# Reshaping a nanobody interface against a DUF5655 protein

The target was a DUF5655 domain-containing protein from Bacteroidota, possibly just one domain of it.

Target sequence: MRTYHPRLSEAKTWDYIEKRYIANWQDVHERLVELIRHIKSSDYKDRLYGSTSMDKLVISIYNPIDYDKEVLHITFDTWTRKWNFKYFAMPFQKPQFVRTYDEEQGIEKFDNFIKMLKWQKITSL

Starting nanobody: QVQLQESGGGLVQPGGSLRLSCAASGTGASFDSAGWYRQAPGKERELVASIGSRGRTLYAESVEGRFTISRDNVKNTLYLQMNSLKPEDTAMYYCRDFRQPSWGQGTQVTVSS

In silico complex, binder last:
Amino acid sequence: MRTYHPRLSEAKTWDYIEKRYIANWQDVHERLVELIRHIKSSDYKDRLYGSTSMDKLVISIYNPIDYDKEVLHITFDTWTRKWNFKYFAMPFQKPQFVRTYDEEQGIEKFDNFIKMLKWQKITSL
Amino acid sequence: QVQLQESGGGLVQPGGSLRLSCAASGTGASFDSAGWYRQAPGKERELVASIGSRGRTLYAESVEGRFTISRDNVKNTLYLQMNSLKPEDTAMYYCRDFRQPSWGQGTQVTVSS
């Protein structure tokens, strides 16, 4: 068990994240690039903040990203061709939600997952 | 089909070194974009090192400065030089060409005093 220390990670722009995935992974992670483009082209770009760790996409509603707060990890397994979504509600604990989805379902399931977390943009203002 | 064979694992004391090799064979075998994964018991498989088609390398924070990925495209072999090994590096290590949907059997690295 780790000693408790707040952890912050500076968010990157969604343009930066897209460019880094293409540079680092080329067409290997095309599905993650598609998801990033989906985020960029939607209201998500104004509420979601991103970072990366190797091929893991880290998504938060906080900037800087704070691992003492809720965070979503998204990976795509290039062998099984499946998405893996992990939501961490509490620091240093196992993920509260873990979901595996088929390759084709990424965008739809991302939207549903964000809605489940209530992370979508508040449009009443 | 590309077949992968990892080797070079073993038992080593903390601070020791190992060099892993991964031979690729079969039609279309190459390590144009490739990486090393590891999986410890009860933990998720994680990508710890990668090398791209232009030779750019990336490392997980936990191994940066200690591990070095390289390849030999004449021999179709991927390498992982692991230095300053720690008990937390204990895992089954797997290589992968990122464009191929296959696993090797892996090679066990155990770091224990």

The site combined the target's helical Asn24 and Trp25, loop residues Asp27, Val28, Met54 and Trp79, and Lys86 on a strand. The binder's CDR2 and neighbouring framework covered target Trp25 and Met54, while CDR3 reached Asp27, Val28 and Trp79. Numbering is sequential along each chain and follows no antibody scheme.

All structures and binding changes were computational predictions, unconfirmed by measurement. Each mutant was built on and compared with the template, the best design up to that point.

## Tyr59Leu + Arg96Phe

Predicted affinity following Tyr59Leu + Arg96Phe turned out lower. Binder Tyr59 had only grazed target Met54, whereas Arg96 in CDR3 had rested against target Trp79. The mutant could not be placed reliably, leaving no new contacts to explain the loss, and it was discarded.

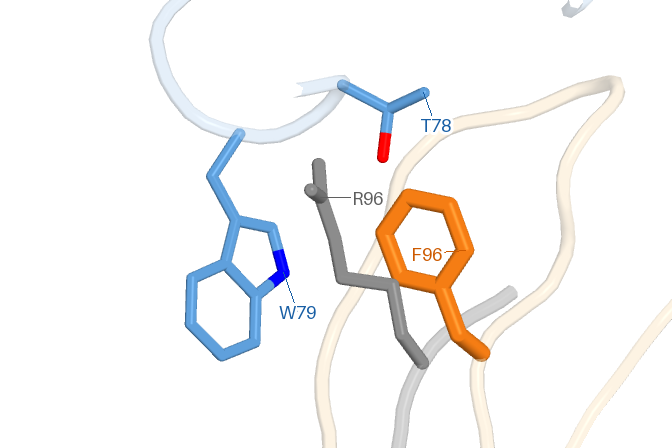
Arg96Phe beside target Thr78 and Trp79, with the old side chain gray, the new one orange and target residues blue. Here and below, any dashes link polar atoms that lie close in one sampled model; the description keeps to bonds found in a majority of the models.

## Ser50Tyr + Gly52Asn

For modelled binding, Ser50Tyr + Gly52Asn was strongly beneficial. In CDR2, Tyr50 kept serine's contact with target Trp25 and added a hydrogen bond to Asp27. Binder Asn52 bonded to the backbone of target Ala23 and Asn24, where glycine had made no steady contact. Binder Phe98 also gained a backbone hydrogen bond to target Thr78. The longer side chains probably helped by reaching unused polar groups, and this mutant became the template.

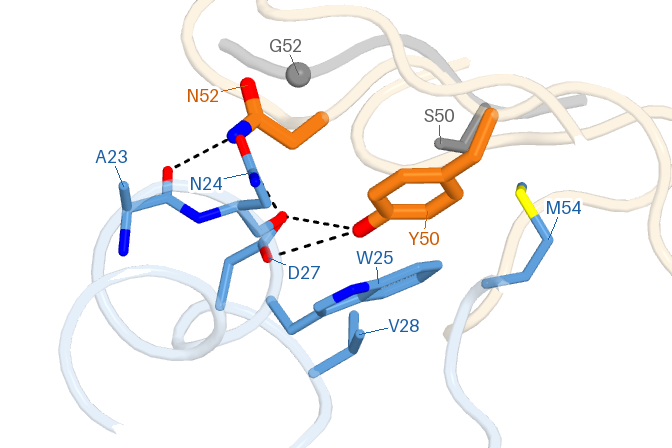
Ser50Tyr + Gly52Asn with target Ala23, Asn24, Trp25 and Asp27.

## Ser33Tyr + Tyr50Ser

In mutant Ser33Tyr + Tyr50Ser, predicted binding was greatly diminished. Binder Ser33, in CDR1, and Tyr50 had both hydrogen-bonded to target Asp27. Both new residues touched target Trp25, and the tyrosine also met Val28, which binder Phe98 no longer reached. The new packing apparently could not repay the lost bonds to the carboxylate, so the template stayed.

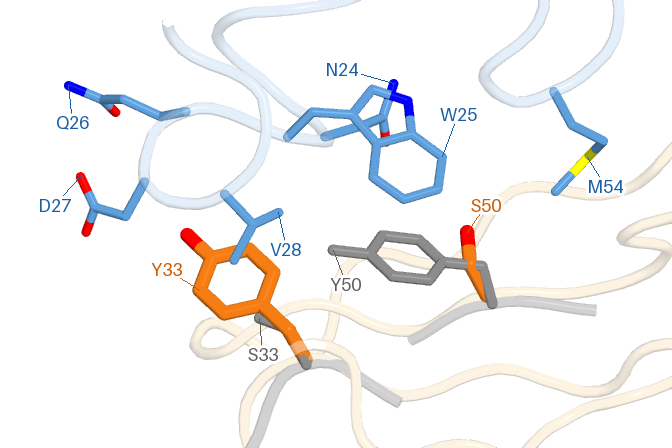
Ser33Tyr + Tyr50Ser with target Trp25, Asp27 and Val28.

## Pro101Leu

Against the template, the Pro101Leu mutant was predicted to bind more weakly. Both side chains at this CDR3 position lay against target Trp79, so the contacts gave no explanation. Proline, which was retained, may have helped by restricting the loop's backbone.

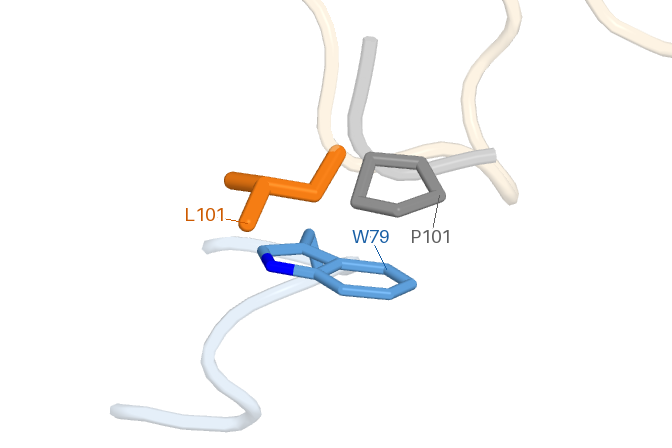
Pro101Leu beside target Trp79.

## Arg56Lys + Pro101Gly

Computed affinity after Arg56Lys + Pro101Gly was essentially unchanged. In CDR2, Lys56 exchanged arginine's packing against target Ala23 for a hydrogen bond to Asn24, while binder Gly101 gave up most of the contact with target Trp79. A gain may have offset a loss, or neither mattered much. Neither replacement was kept.

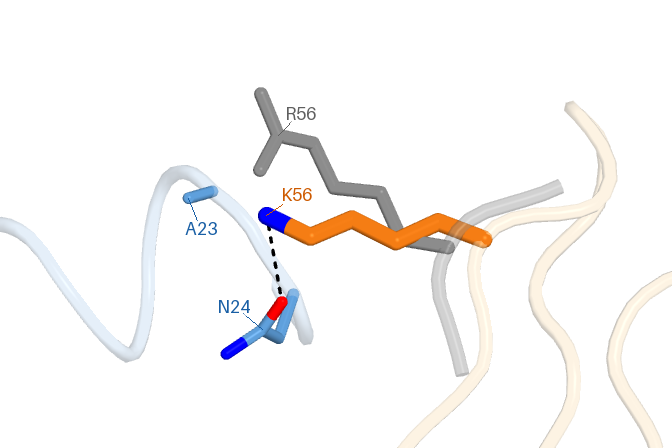
Arg56Lys beside target Ala23 and Asn24.

## Tyr50Met + Phe98Pro

As far as predicted binding went, Tyr50Met + Phe98Pro was severely detrimental. Binder Met50 lay against target Trp25 and Met54 but had no hydroxyl to offer Asp27. In CDR3, Pro98 met target Trp79, giving up phenylalanine's contact with Val28 and backbone bond to Thr78. The whole pose shifted, so the blame could not be assigned to either replacement, and both were dropped.

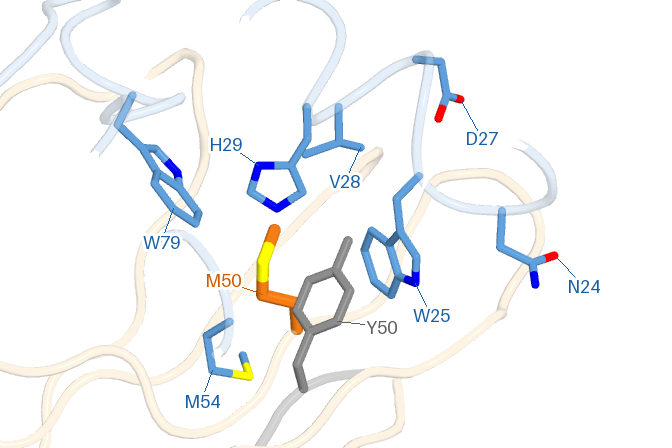
Tyr50Met with target Trp25, Asp27 and Met54.

## Phe98Gln

Mutant Phe98Gln showed sharply diminished binding in the model. Glutamine touched target Trp79 and formed a backbone hydrogen bond with it, but the contacts with Val28 and Thr78 were gone. This single replacement suggested that a polar amide was a poor substitute for a hydrophobic ring beside the target's valine. The binder kept Phe98.

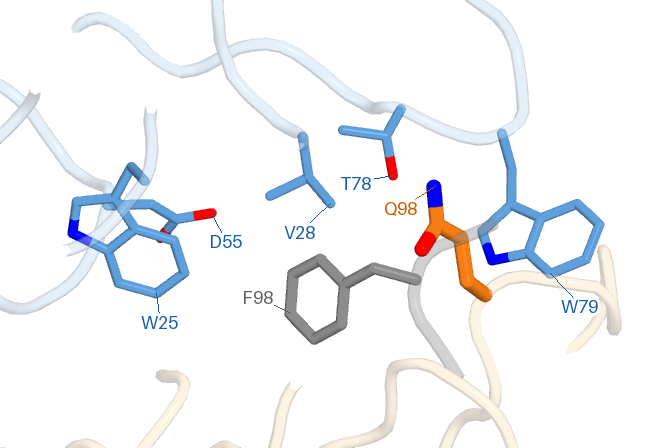
Phe98Gln with target Val28, Thr78 and Trp79.

## Tyr50Val + Asn52Asp

Compared with the template, Tyr50Val + Asn52Asp was expected to bind far more weakly. No dependable pose emerged, so any reason was conjecture. Valine lacked the reach and hydroxyl that had served target Asp27, while aspartate put a negative charge near that residue and removed the amide donor facing the target backbone. The pair was rejected.

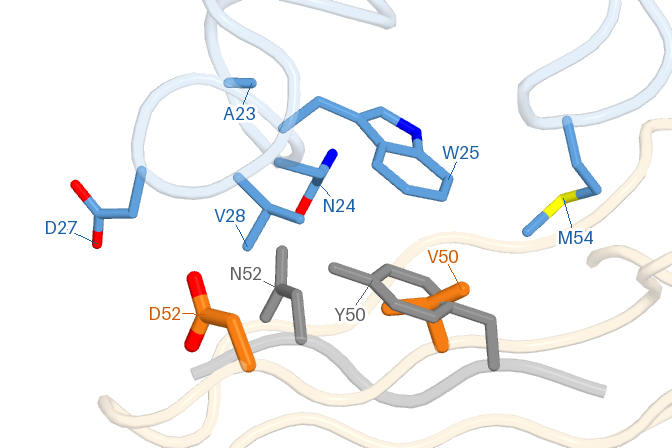
Tyr50Val + Asn52Asp with target Ala23, Asn24, Trp25 and Asp27.

## Ser53Arg + Arg99Tyr

Predicted affinity with Ser53Arg + Arg99Tyr came out lower. Ser53 in CDR2 had made a backbone hydrogen bond to target Asp27, which the arginine only brushed. Tyr99 in CDR3 preserved both the bond to the backbone of target Asp27 and the packing against Val28. The visible loss was at binder position 53, though either replacement could have been responsible, and the template stood.

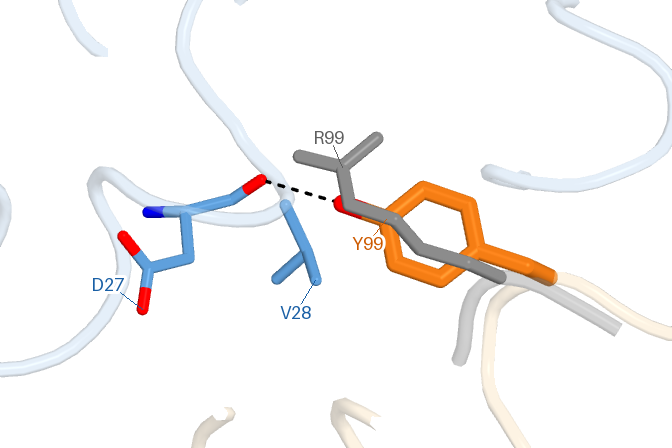
Arg99Tyr beside target Asp27 and Val28.

## Asn52Gly

For computed binding, the reversion Asn52Gly was detrimental. Without a side chain, this binder position lost its hydrogen bonds to the backbone of target Ala23 and Asn24. That isolated a contribution from the asparagine, which stayed. The loss was smaller than the earlier joint gain, suggesting that binder Tyr50 had contributed too.

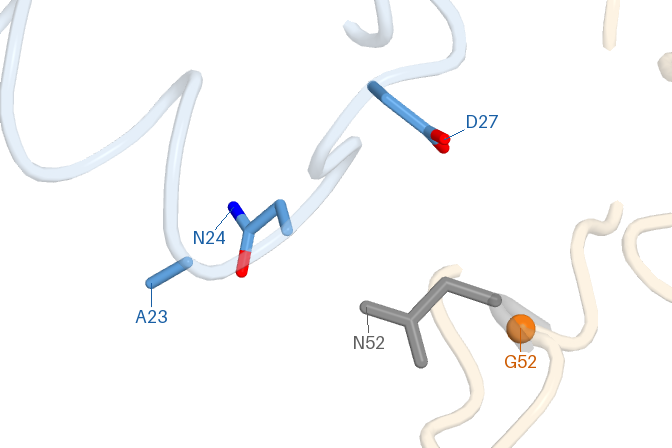
Asn52Gly with target Ala23, Asn24 and Asp27.

## Phe98Gly + Pro101Arg

In mutant Phe98Gly + Pro101Arg, modelled binding was much diminished. Binder position 98 lost its hold on target Val28 and Thr78, and both new residues merely skimmed Trp79, although binder Tyr37 now reached that indole. Removing both the aromatic ring and the proline plausibly left CDR3 looser and poorly packed. Neither replacement went forward.

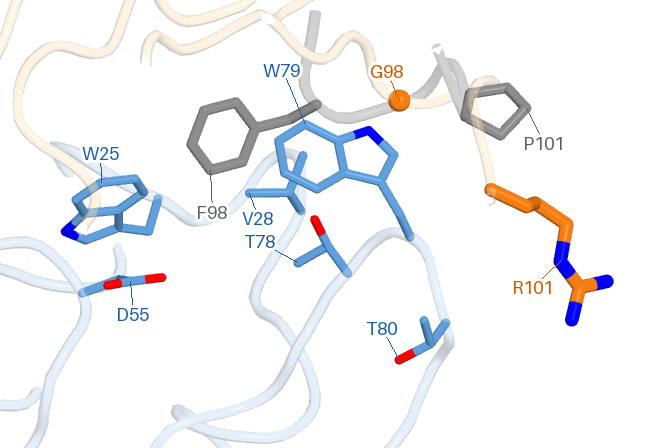
Phe98Gly + Pro101Arg with target Val28, Thr78 and Trp79.

## Asn52Gly + Leu58Tyr

Relative to the template, Asn52Gly + Leu58Tyr was predicted to bind much more weakly. Leu58 in CDR2 had sat against target Asn24, Trp25 and Met54, but the mutant gave no trustworthy pose for comparison. Because the loss exceeded that of Asn52Gly alone, tyrosine probably added a penalty, perhaps through crowding. The mutant was set aside.

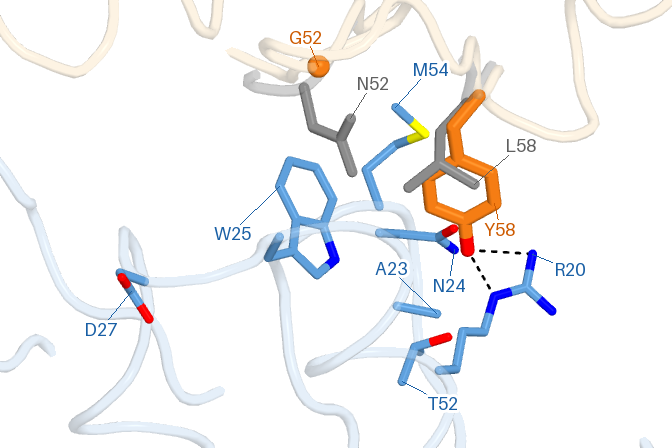
Asn52Gly + Leu58Tyr with target Ala23, Asn24, Trp25 and Met54.

## Arg99Lys

Predicted affinity following Arg99Lys turned out higher. Like arginine, lysine bonded to the backbone of target Asp27 and leaned on Val28. The new hydrogen bonds appeared elsewhere in CDR3: binder Arg96 reached target Thr78, and binder Asp97 and Phe98 made backbone bonds to target Trp79. The smaller cationic group may have let the loop settle more snugly. This mutant became the template.

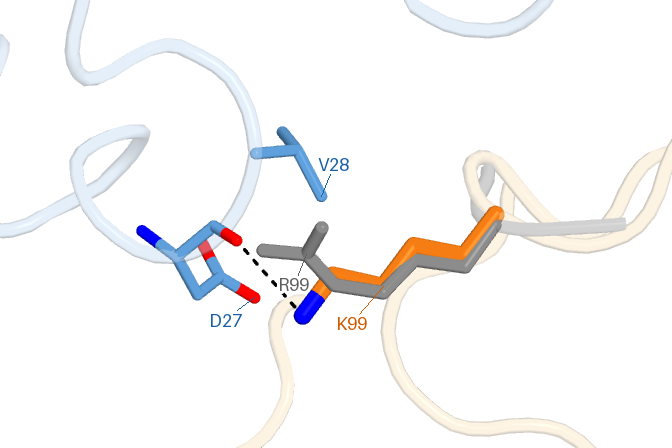
Arg99Lys beside target Asp27 and Val28.

## Ser33Arg + Phe98His

As for modelled binding, Ser33Arg + Phe98His was highly detrimental. Binder Arg33 formed a salt bridge with target Asp27 and touched Val28. Binder His98, however, kept only target Val28, losing Trp25 and the backbone bonds to Thr78 and Trp79. Binder Arg96 also lost its salt bridge to target Asp77 and its bond to Thr78. One new charge pair apparently could not make up for a disrupted CDR3 network, and the template remained.

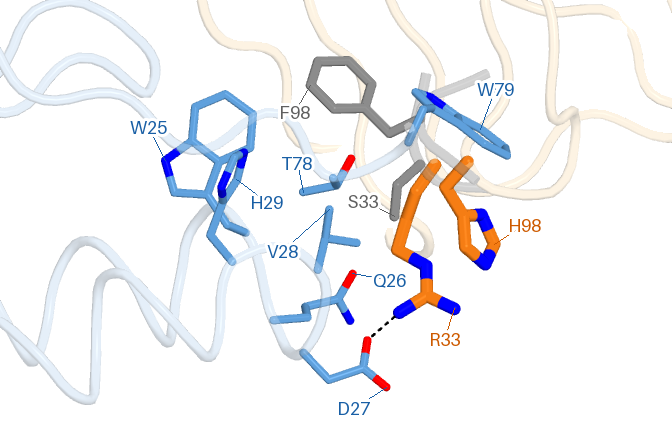
Ser33Arg + Phe98His with target Trp25, Asp27, Val28, Thr78 and Trp79.

## Leu58Val

Mutant Leu58Val showed enhanced binding in the prediction. Valine touched the same target residues as leucine: Asn24, Trp25 and Met54. Binder Ser53 actually lost a hydrogen bond to target Asp27, and binder Phe98 lost contact with target Trp25, so the contacts did not explain the gain. The shorter, beta-branched side chain may simply have fitted better. The mutant was adopted as the template.

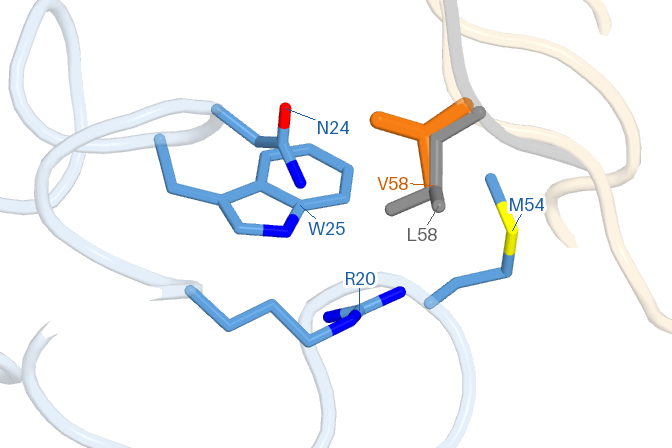
Leu58Val with target Asn24, Trp25 and Met54.

## Tyr59Ser

The Tyr59Ser mutant and the template were predicted to bind about equally. Either side chain at this CDR2 position made only glancing contact with target Met54, suggesting that the ring added little there. Binder Arg54 gained a hydrogen bond to the backbone of target Ala23 without evident benefit, and the replacement was not kept.

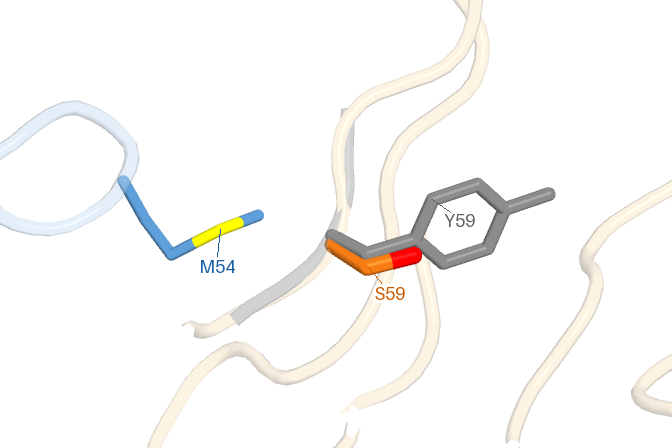
Tyr59Ser beside target Met54.

## Ser50Tyr + Gly52Asn + Leu58Val + Arg99Lys

The best design carried these four replacements. It had a confidently modelled interface and was predicted to bind far better than the starting nanobody.

Final nanobody: QVQLQESGGGLVQPGGSLRLSCAASGTGASFDSAGWYRQAPGKERELVAYINSRGRTVYAESVEGRFTISRDNVKNTLYLQMNSLKPEDTAMYYCRDFKQPSWGQGTQVTVSS

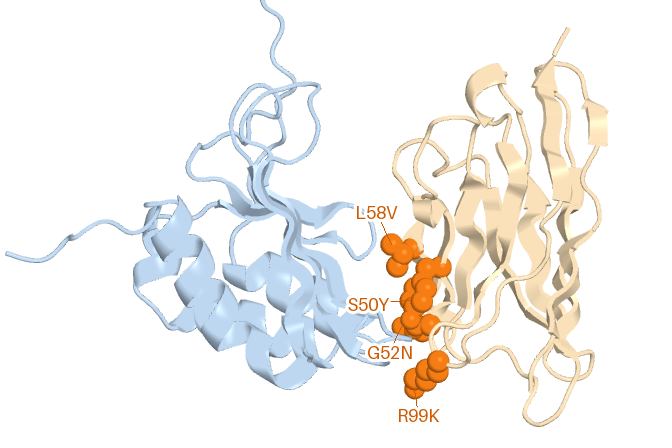
The final complex, with the target pale blue, the binder pale orange and the side chains that differ from the start as orange spheres.

## What this target wanted from a binder

In CDR2, the predictions favored Tyr50, whose ring met target Trp25 while it hydrogen-bonded to Asp27, and the neutral amide of Asn52 against the backbone of target Ala23 and Asn24. Binder position 58 did best with a compact hydrophobe, valine, which joined framework Leu47 over target Trp25 and Met54. Small serines at binder positions 33 and 53 also engaged target Asp27, and framework Glu44 paired with target Lys86.

In CDR3, they favored Phe98 against target Val28, and lysine over arginine at position 99. Binder Arg96 and Pro101, with framework Trp103, lay around target Trp79, supported by backbone hydrogen bonds from the loop.

The predictions argued against glutamine at binder position 98, glycine at 52 and leucine at 101. Every mutant that gave up Tyr50 or Phe98 fared far worse. Bulky residues at binder positions 33, 53 and 58 also looked unpromising, although these, like the removals of Tyr50, were tested only in pairs. Overall, the models favored close packing around the target's two tryptophans, with the surrounding hydrogen bonds left largely intact.